Biochemist: A tryptophan sits on a helix of our target, among methionines and other hydrophobic side chains, with acidic residues on a helix nearby. That patch is the site for a nanobody against an anti-sigma regulatory factor, a Ser/Thr protein kinase from Nonomuraea.

The target sequence is: MKTLRFRLPDLPQVRQFVEEGARGAGMPEEAIADFVIAVNEVATNAVTHGTTDGQVRLWPDGDEIVVEVHDNGIWKPGPMPGSVGGMGLWVARMLALDLSLRVGDHGSTVVMRFQGKG

The starting nanobody is: QVQLVETGGGLVQPGGSLRLSCTASGFNSSIHLLTWYRQAPGKQRELVAVISTNGKKSNYTDSVRGRFTISRDNTKNMVYLQMNSLKPEDTAVYYCNVYNSDSWGQGTQVTVSS

Here is the predicted structure of the unmutated complex.
């Protein structure tokens, strides 16, 4: 399991962190682009809409890669498709095998699953 | 630098079909999500469809789901929109783009009129 804490200026480092994690897990290069895009949308949401602090965790689970993005604030899903600038979660949901939200007393977590080896 | 050229628009009766094409140049589109948007007179530009980098996943706004199909050819840096069962409310200028790009082509007019 790999973990990175981040704030808005650290999004380039988040992208690099998850790209390296996906490559290390054997994800094909073409799939890595979609994966990084999906994680970037969710990570951006975590640090722009409820709190300034986020945490991303990444680990393999069999042939899949699991990514958790946690924030300490109120979860704010992106607007519905067709809204200017509001496509982020909608795009992530299209790209991931699964996307779920968990809301707790100490913030919220988006959990995504992607095909690792393929 | 980035250039987007949309073609294939025209005048068609309700229930008809059109196929839009878009050529992207000035960059390698194969590592980007590709999109179609449309803008009707007096309205904001709205998303129509998105296709993943390898072309295997796509999504659509609800108003076109089941009628429109997005596809891409990465060897030619092209994206397409097959539009079937066209309705008057589909009348708009259609634009292709790279996801999160603010560079726009001139678009192609689609008019659905009885």

Structural biologist: Every structure and outcome here is computed from models of the interface, and none is measured. Numbering runs sequentially along each chain, with no antibody scheme. Each mutation is made in the binder, on the best design so far, which I call the incumbent.

Biochemist: Binder Y99, in CDR3, hydrogen-bonds to target E41 and lies against E41, M87 and V91. Does the Y99→N variant lose affinity for the target?

Structural biologist: Yes, predicted affinity falls sharply, and the starting design stays. The variant has no reliable bound pose from which to read contacts. Asparagine is still polar, but it probably cannot replace the broad surface of the ring.

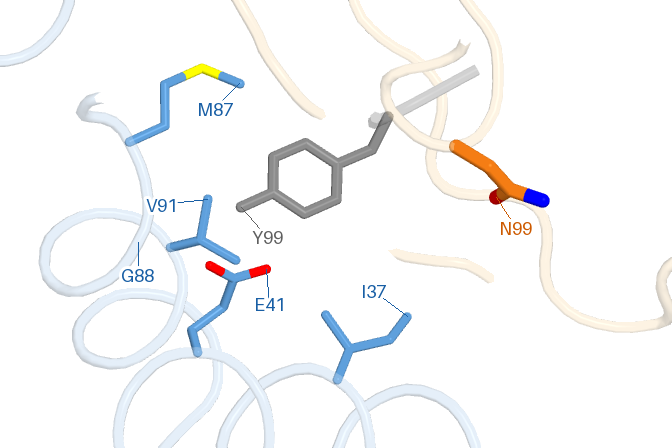
Y99→N laid onto the earlier design's pose, with the old side chain gray, the new one orange, and target I37, E41, M87, G88 and V91 blue. Only one of the repeated predictions is pictured each time, with dashes for its possible hydrogen bonds; the text counts only contacts that most of the models share.

Biochemist: Binder S29, in CDR1, has no steady contact with the target. In which direction does S29→I push binding?

Structural biologist: Upward, in the prediction, so this design becomes the incumbent. Isoleucine makes no lasting contact either, which leaves the gain unexplained by the interface.

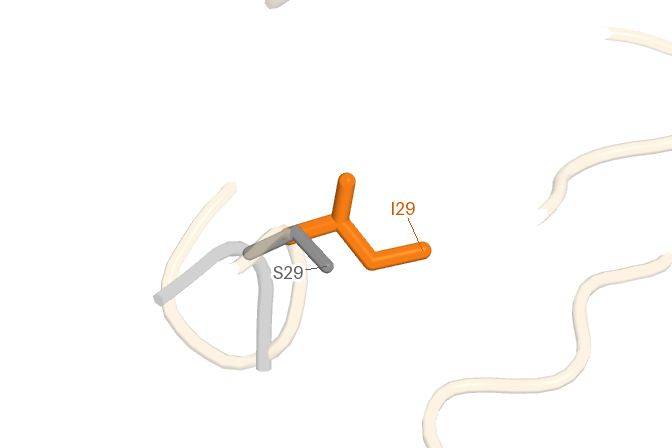
S29→I, with no target residue near enough to draw.

Biochemist: Binder L33, also in CDR1, rests against target I37 and L95. How would you characterise the impact of L33→A on the bound state?

Structural biologist: The modelled bound state is strongly destabilised, and the binder cannot be placed with confidence. Leucine bridges hydrophobic side chains from both helices, and alanine is probably too short to do so.

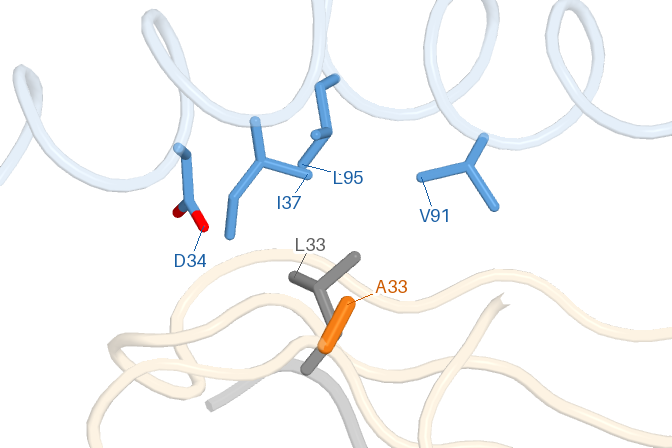
L33→A beside target D34, I37, V91 and L95.

Biochemist: Consider I51→Y in CDR2, where the isoleucine only grazes target M94. Does it raise, lower, or preserve binding?

Structural biologist: It lowers predicted binding greatly. The tyrosine finds no steady partner, and contacts shift elsewhere. Binder N54 gains a backbone hydrogen bond to target D34, and binder K57 bonds to the backbone of target A96. Meanwhile, binder T53, K57 and Y99 lose their packing against target D34, L95 and M87, respectively. The larger ring may disturb how CDR2 sits.

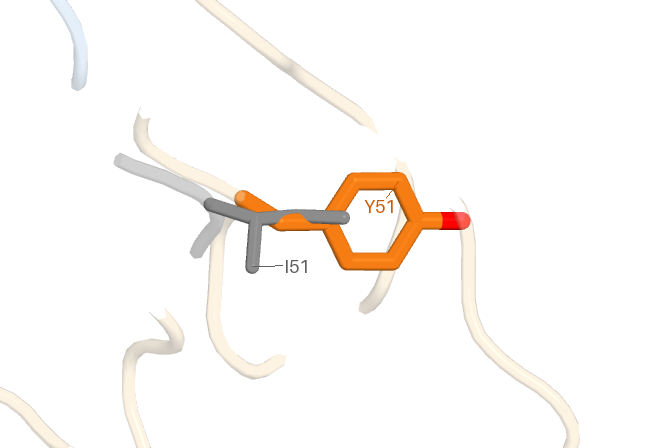
I51→Y, with no target residue close enough to show.

Biochemist: Back to binder Y99, with its hydrogen bond to target E41 and its ring packing. Does the Y99→F variant lose affinity?

Structural biologist: No, predicted affinity is about the same, and the incumbent keeps its tyrosine. Phenylalanine gives up the hydrogen bond but still lies against target E41, M87 and V91. That suggests the ring matters more than the hydroxyl.

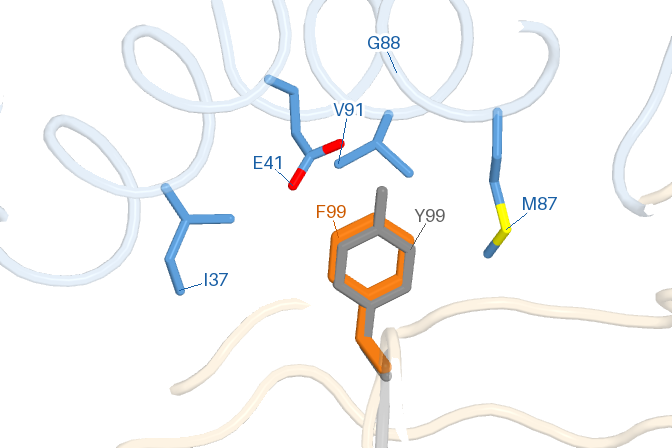
Y99→F among target I37, E41, M87, G88 and V91.

Biochemist: Binder T53, in CDR2, presses against target D34 and hydrogen-bonds to it through both backbone and side chain. Which way does T53→S push binding?

Structural biologist: Downward, by the prediction, so threonine stays. Serine keeps the hydrogen bonds but loses the packing, so threonine's methyl group probably contributes to the fit.

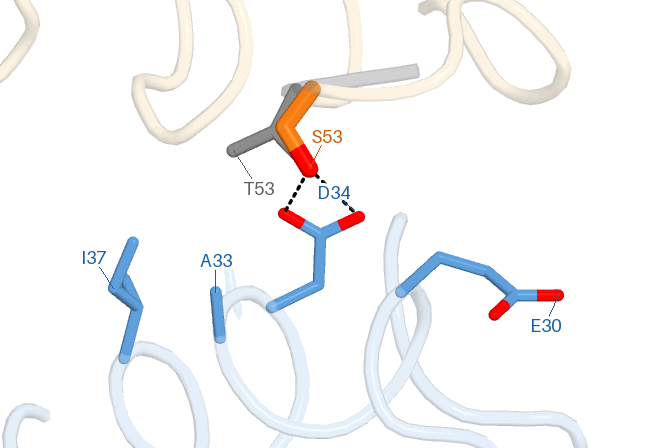
T53→S beside target E30, A33, D34 and I37.

Biochemist: Its neighbour, binder S52, just brushes target D34, M94 and L95. What does S52→D do to the bound state?

Structural biologist: The computed bound state is essentially unaltered, and the mutation is not kept. Aspartate now packs against target D34, but it also brings like charges together. The added contact and the repulsion may roughly cancel.

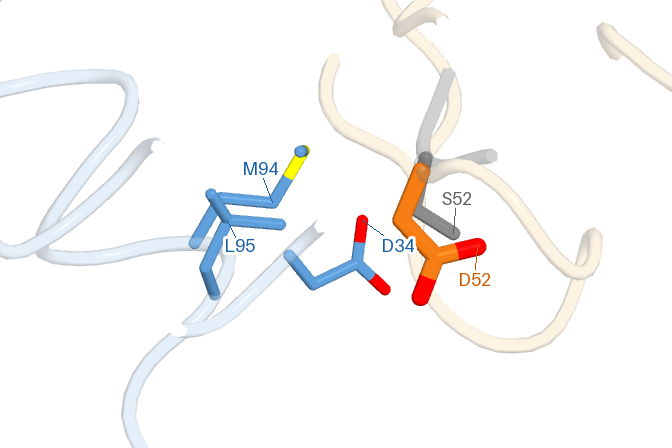
S52→D near target D34, M94 and L95.

Biochemist: Consider L33→F, replacing the binder leucine that meets target I37 and L95. Does it raise, lower, or preserve binding?

Structural biologist: It lowers predicted binding by a wide margin. Phenylalanine keeps those partners and also reaches target V91 and M94, so the contacts alone do not explain the loss. Perhaps the rigid ring crowds a space that suits leucine. Touching more of the target need not mean fitting it better.

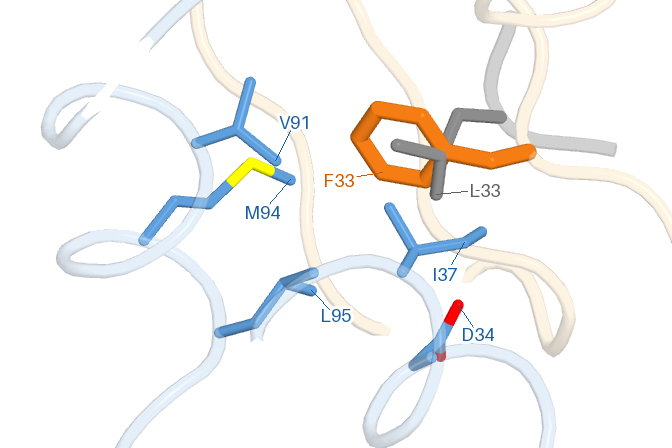
L33→F with target D34, I37, V91, M94 and L95.

Biochemist: Binder T53 has that close, hydrogen-bonded fit against target D34. Does the T53→R variant lose affinity?

Structural biologist: Yes, the predicted loss is large. Arginine forms a salt bridge with D34 and a hydrogen bond to the backbone of target E30, but the original backbone bond and packing against D34 disappear. A complementary charge apparently cannot make up for threonine's short-range fit.

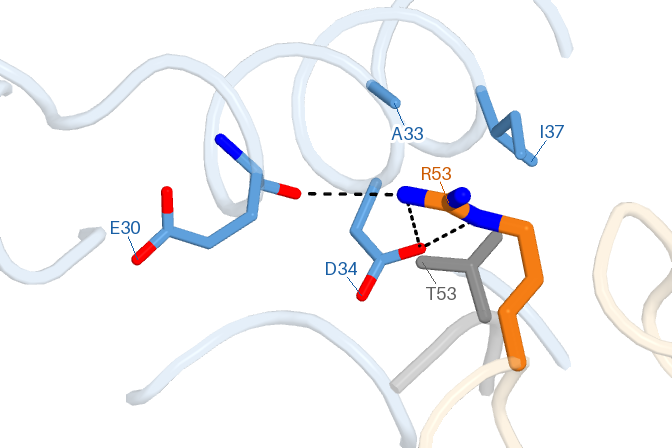
T53→R alongside target E30, A33, D34 and I37.

Biochemist: Binder S52 makes only glancing contact with target D34, M94 and L95. In which direction does S52→L push binding?

Structural biologist: Steeply downward in the prediction, with no dependable pose for the complex. Leucine could suit those hydrophobic neighbours chemically, but there may be too little room for its bulky end.

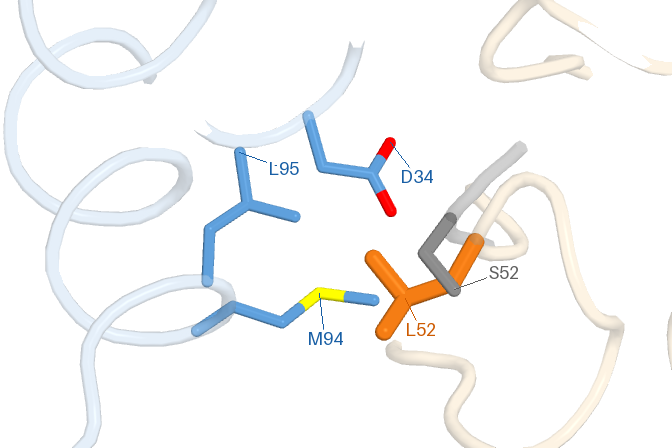
S52→L next to target D34, M94 and L95.

Biochemist: How would you characterise the impact of L33→Y, at the binder leucine spanning target I37 and L95?

Structural biologist: The modelled bound state is heavily destabilised, and no convincing placement emerges. With alanine, phenylalanine and tyrosine all faring badly, the position seems to need a medium-sized aliphatic side chain.

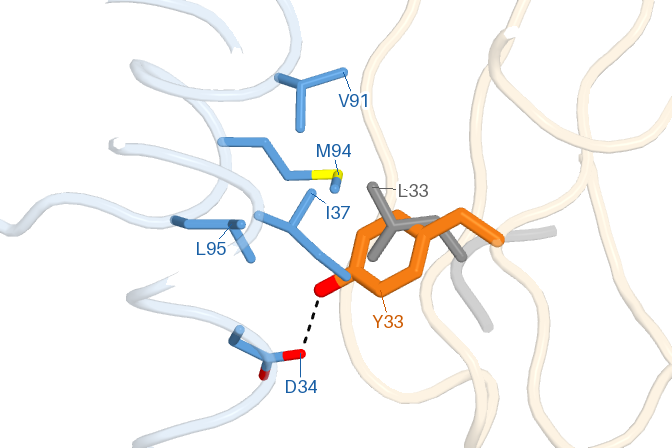
L33→Y among target D34, I37, V91, M94 and L95.

Biochemist: Consider Y99→N again, now in the incumbent carrying S29→I. The tyrosine's partners are target E41, M87 and V91. Is binding raised, lowered, or preserved?

Structural biologist: Predicted binding is again much lower. This time there is a pose to inspect: asparagine scarcely reaches E41, and binder framework residue L47 loses its contact with target M87. That supports the idea that the ring helps seat this part of the binder.

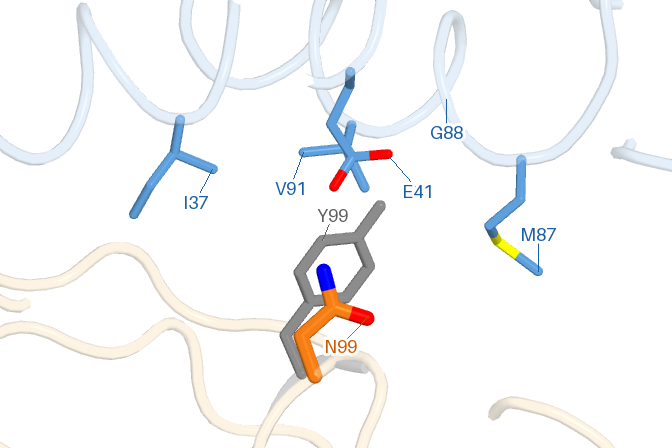
Y99→N with target I37, E41, M87, G88 and V91.

Biochemist: Binder N59, in CDR2, lies against the target's tryptophan, W90, and against M94. Does the N59→Y variant lose affinity?

Structural biologist: No, affinity is predicted to hold roughly level, and the incumbent stands. Tyrosine touches the same residues, while binder K57 loses its packing against target M94. The position seems to accept a ring without profiting from it.

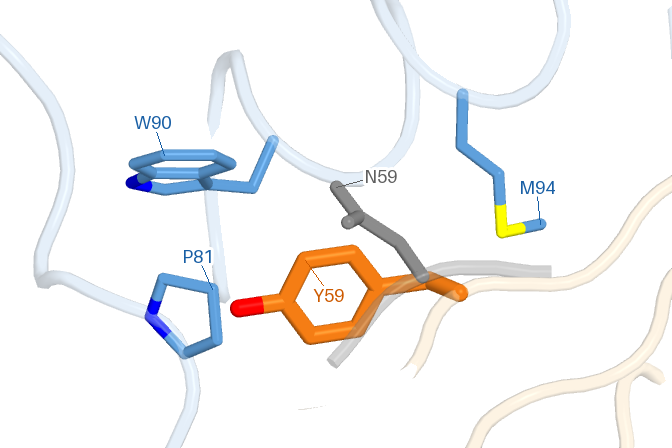
N59→Y near target P81, W90 and M94.

Biochemist: Binder N28, in CDR1, has no regular partner on the target. Which way does N28→T push binding?

Structural biologist: Nowhere much; computed binding stays put, and asparagine remains. Threonine has no steady contact either, as one might expect away from the interface.

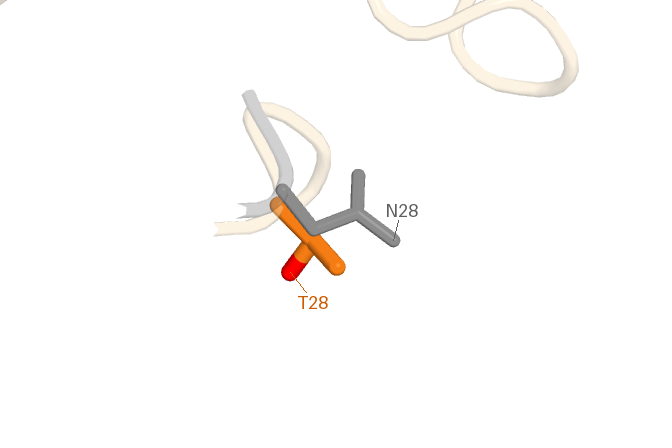
N28→T, with no target residue within drawing distance.

Biochemist: What is the impact of S52→R on the bound state, given the binder serine's light touch on target D34, M94 and L95?

Structural biologist: The predicted bound state is severely destabilised, and the pose is too uncertain to interpret. Arginine could in principle pair with D34, but its size probably gets in the way. Compact aspartate is tolerated here, whereas leucine and arginine are not.

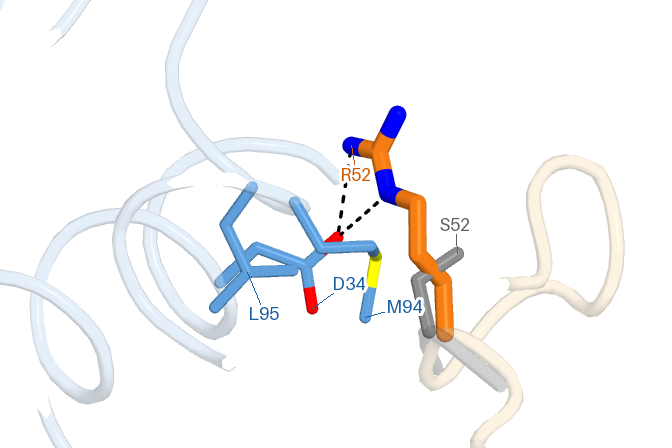
S52→R beside target D34, M94 and L95.

Biochemist: Consider K57→L in CDR2. The incumbent's lysine runs along target M94 and L95 and hydrogen-bonds to the L95 backbone. Does the mutation raise, lower, or preserve binding?

Structural biologist: It roughly preserves predicted binding, and is not carried forward. Leucine retains only the packing against L95, so neither the lysine's charge nor its hydrogen bond looks essential.

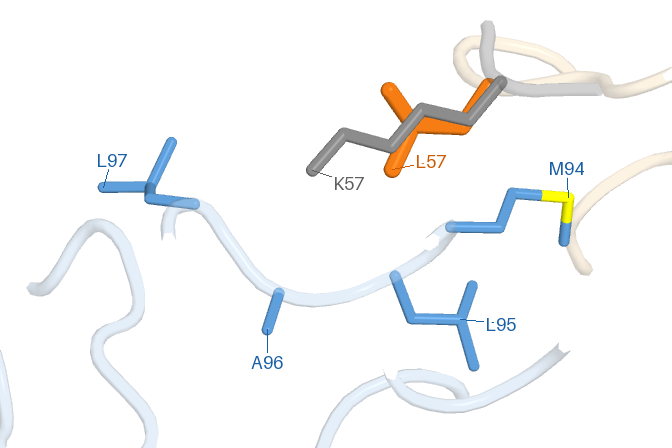
K57→L with target M94, L95, A96 and L97.

Biochemist: Binder V50, in CDR2, sits against target W90 and M94. Does the V50→D variant lose affinity?

Structural biologist: Yes, much of the predicted affinity is lost. Aspartate hydrogen-bonds to W90 and still touches M94, but no longer packs against the tryptophan. Binder L33 picks up target V91 and M94, while binder L47 and Y99 both lose their packing against target M87. Stripping water from a charged group on this hydrophobic patch probably costs more than the hydrogen bond returns.

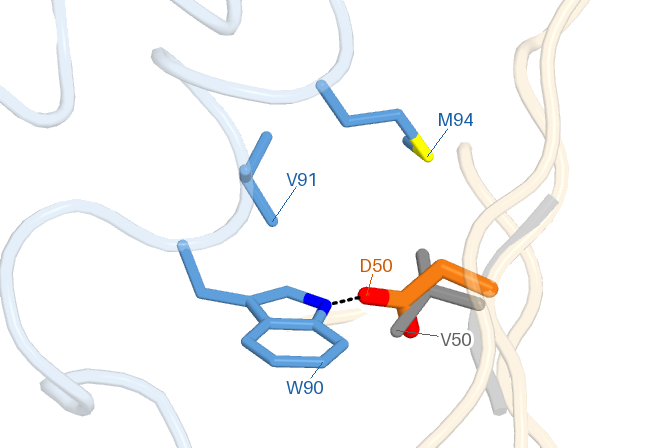
V50→D facing target W90, V91 and M94.

Biochemist: Binder N54, in CDR2, only skims target E30 and D34. In which direction does N54→T push binding?

Structural biologist: Upward, in the prediction, and it joins S29→I in the incumbent. Threonine touches the same residues just as lightly, so the contacts offer no explanation. Its branched side chain might favor a useful loop shape, but that is conjecture.

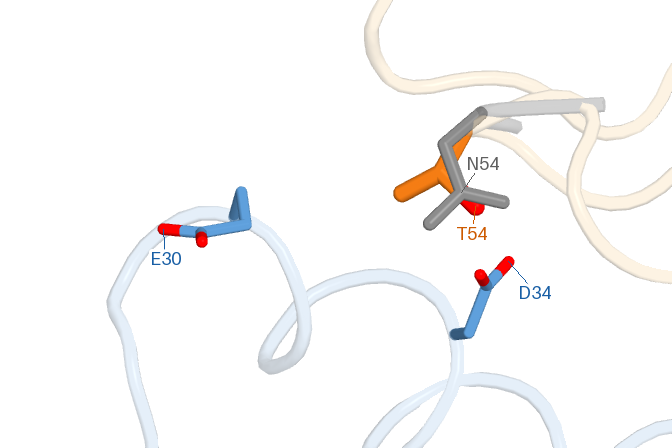
N54→T near target E30 and D34.

Biochemist: Binder N100, in CDR3, hydrogen-bonds to target E41. How would you characterise the impact of N100→R on the bound state?

Structural biologist: The modelled bound state is stabilised, and this design becomes the incumbent. Arginine replaces the neutral hydrogen bond with a salt bridge to E41. The added attraction is the likely reason, and unlike at binder position 53, there is no packing or backbone bond to give up.

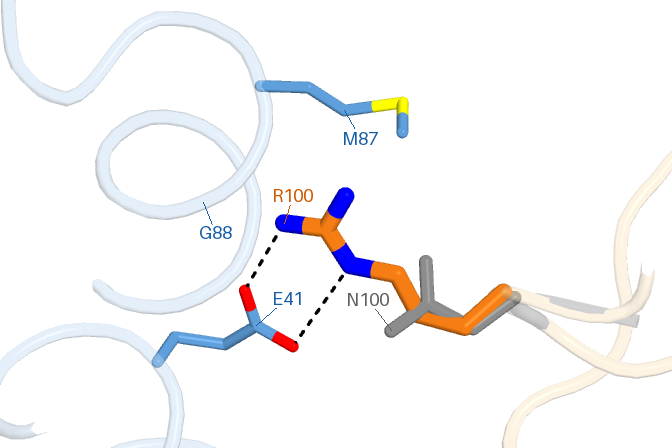
N100→R beside target E41, M87 and G88.

Biochemist: Which design comes out best overall?

Structural biologist: The one combining S29→I, N54→T and N100→R. Its predicted binding is far better than that of the starting nanobody, and its interface is modelled with confidence.

Its sequence is: QVQLVETGGGLVQPGGSLRLSCTASGFNISIHLLTWYRQAPGKQRELVAVISTTGKKSNYTDSVRGRFTISRDNTKNMVYLQMNSLKPEDTAVYYCNVYRSDSWGQGTQVTVSS

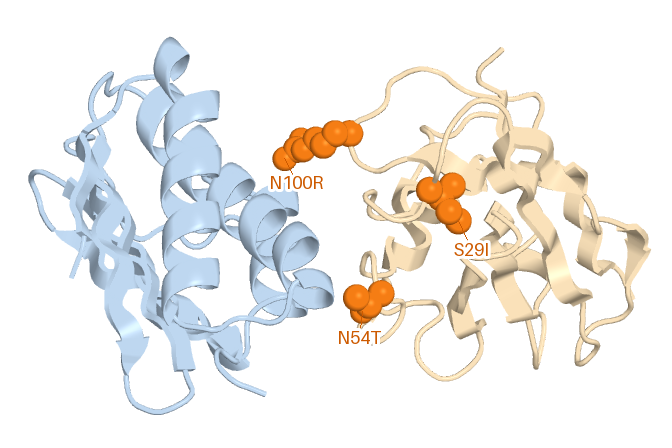
The whole final complex, with the target pale blue, the binder pale orange, and the side chains that differ from the start as orange spheres.

Biochemist: So what does this target want from a binder?

Structural biologist: The predictions favor well-fitted hydrophobic contacts, with polar partners for the nearby acids. On the binder, that means leucine at 33 against target I37 and L95, an uncharged residue such as valine at 50 against target W90 and M94, and an aromatic ring at 99 over target E41, M87 and V91. Threonine at binder position 53 suits target D34, and arginine at 100 suits target E41. Binder I29 and T54 are also favored, for reasons the contacts do not reveal, while positions 57 and 59 tolerate the alternatives tried.

The changes to avoid in the binder, according to the predictions, are alanine or an aromatic ring at 33, an acid at 50, tyrosine at 51, bulk at 52, serine or arginine at 53, and trading the ring at 99 for a small polar side chain.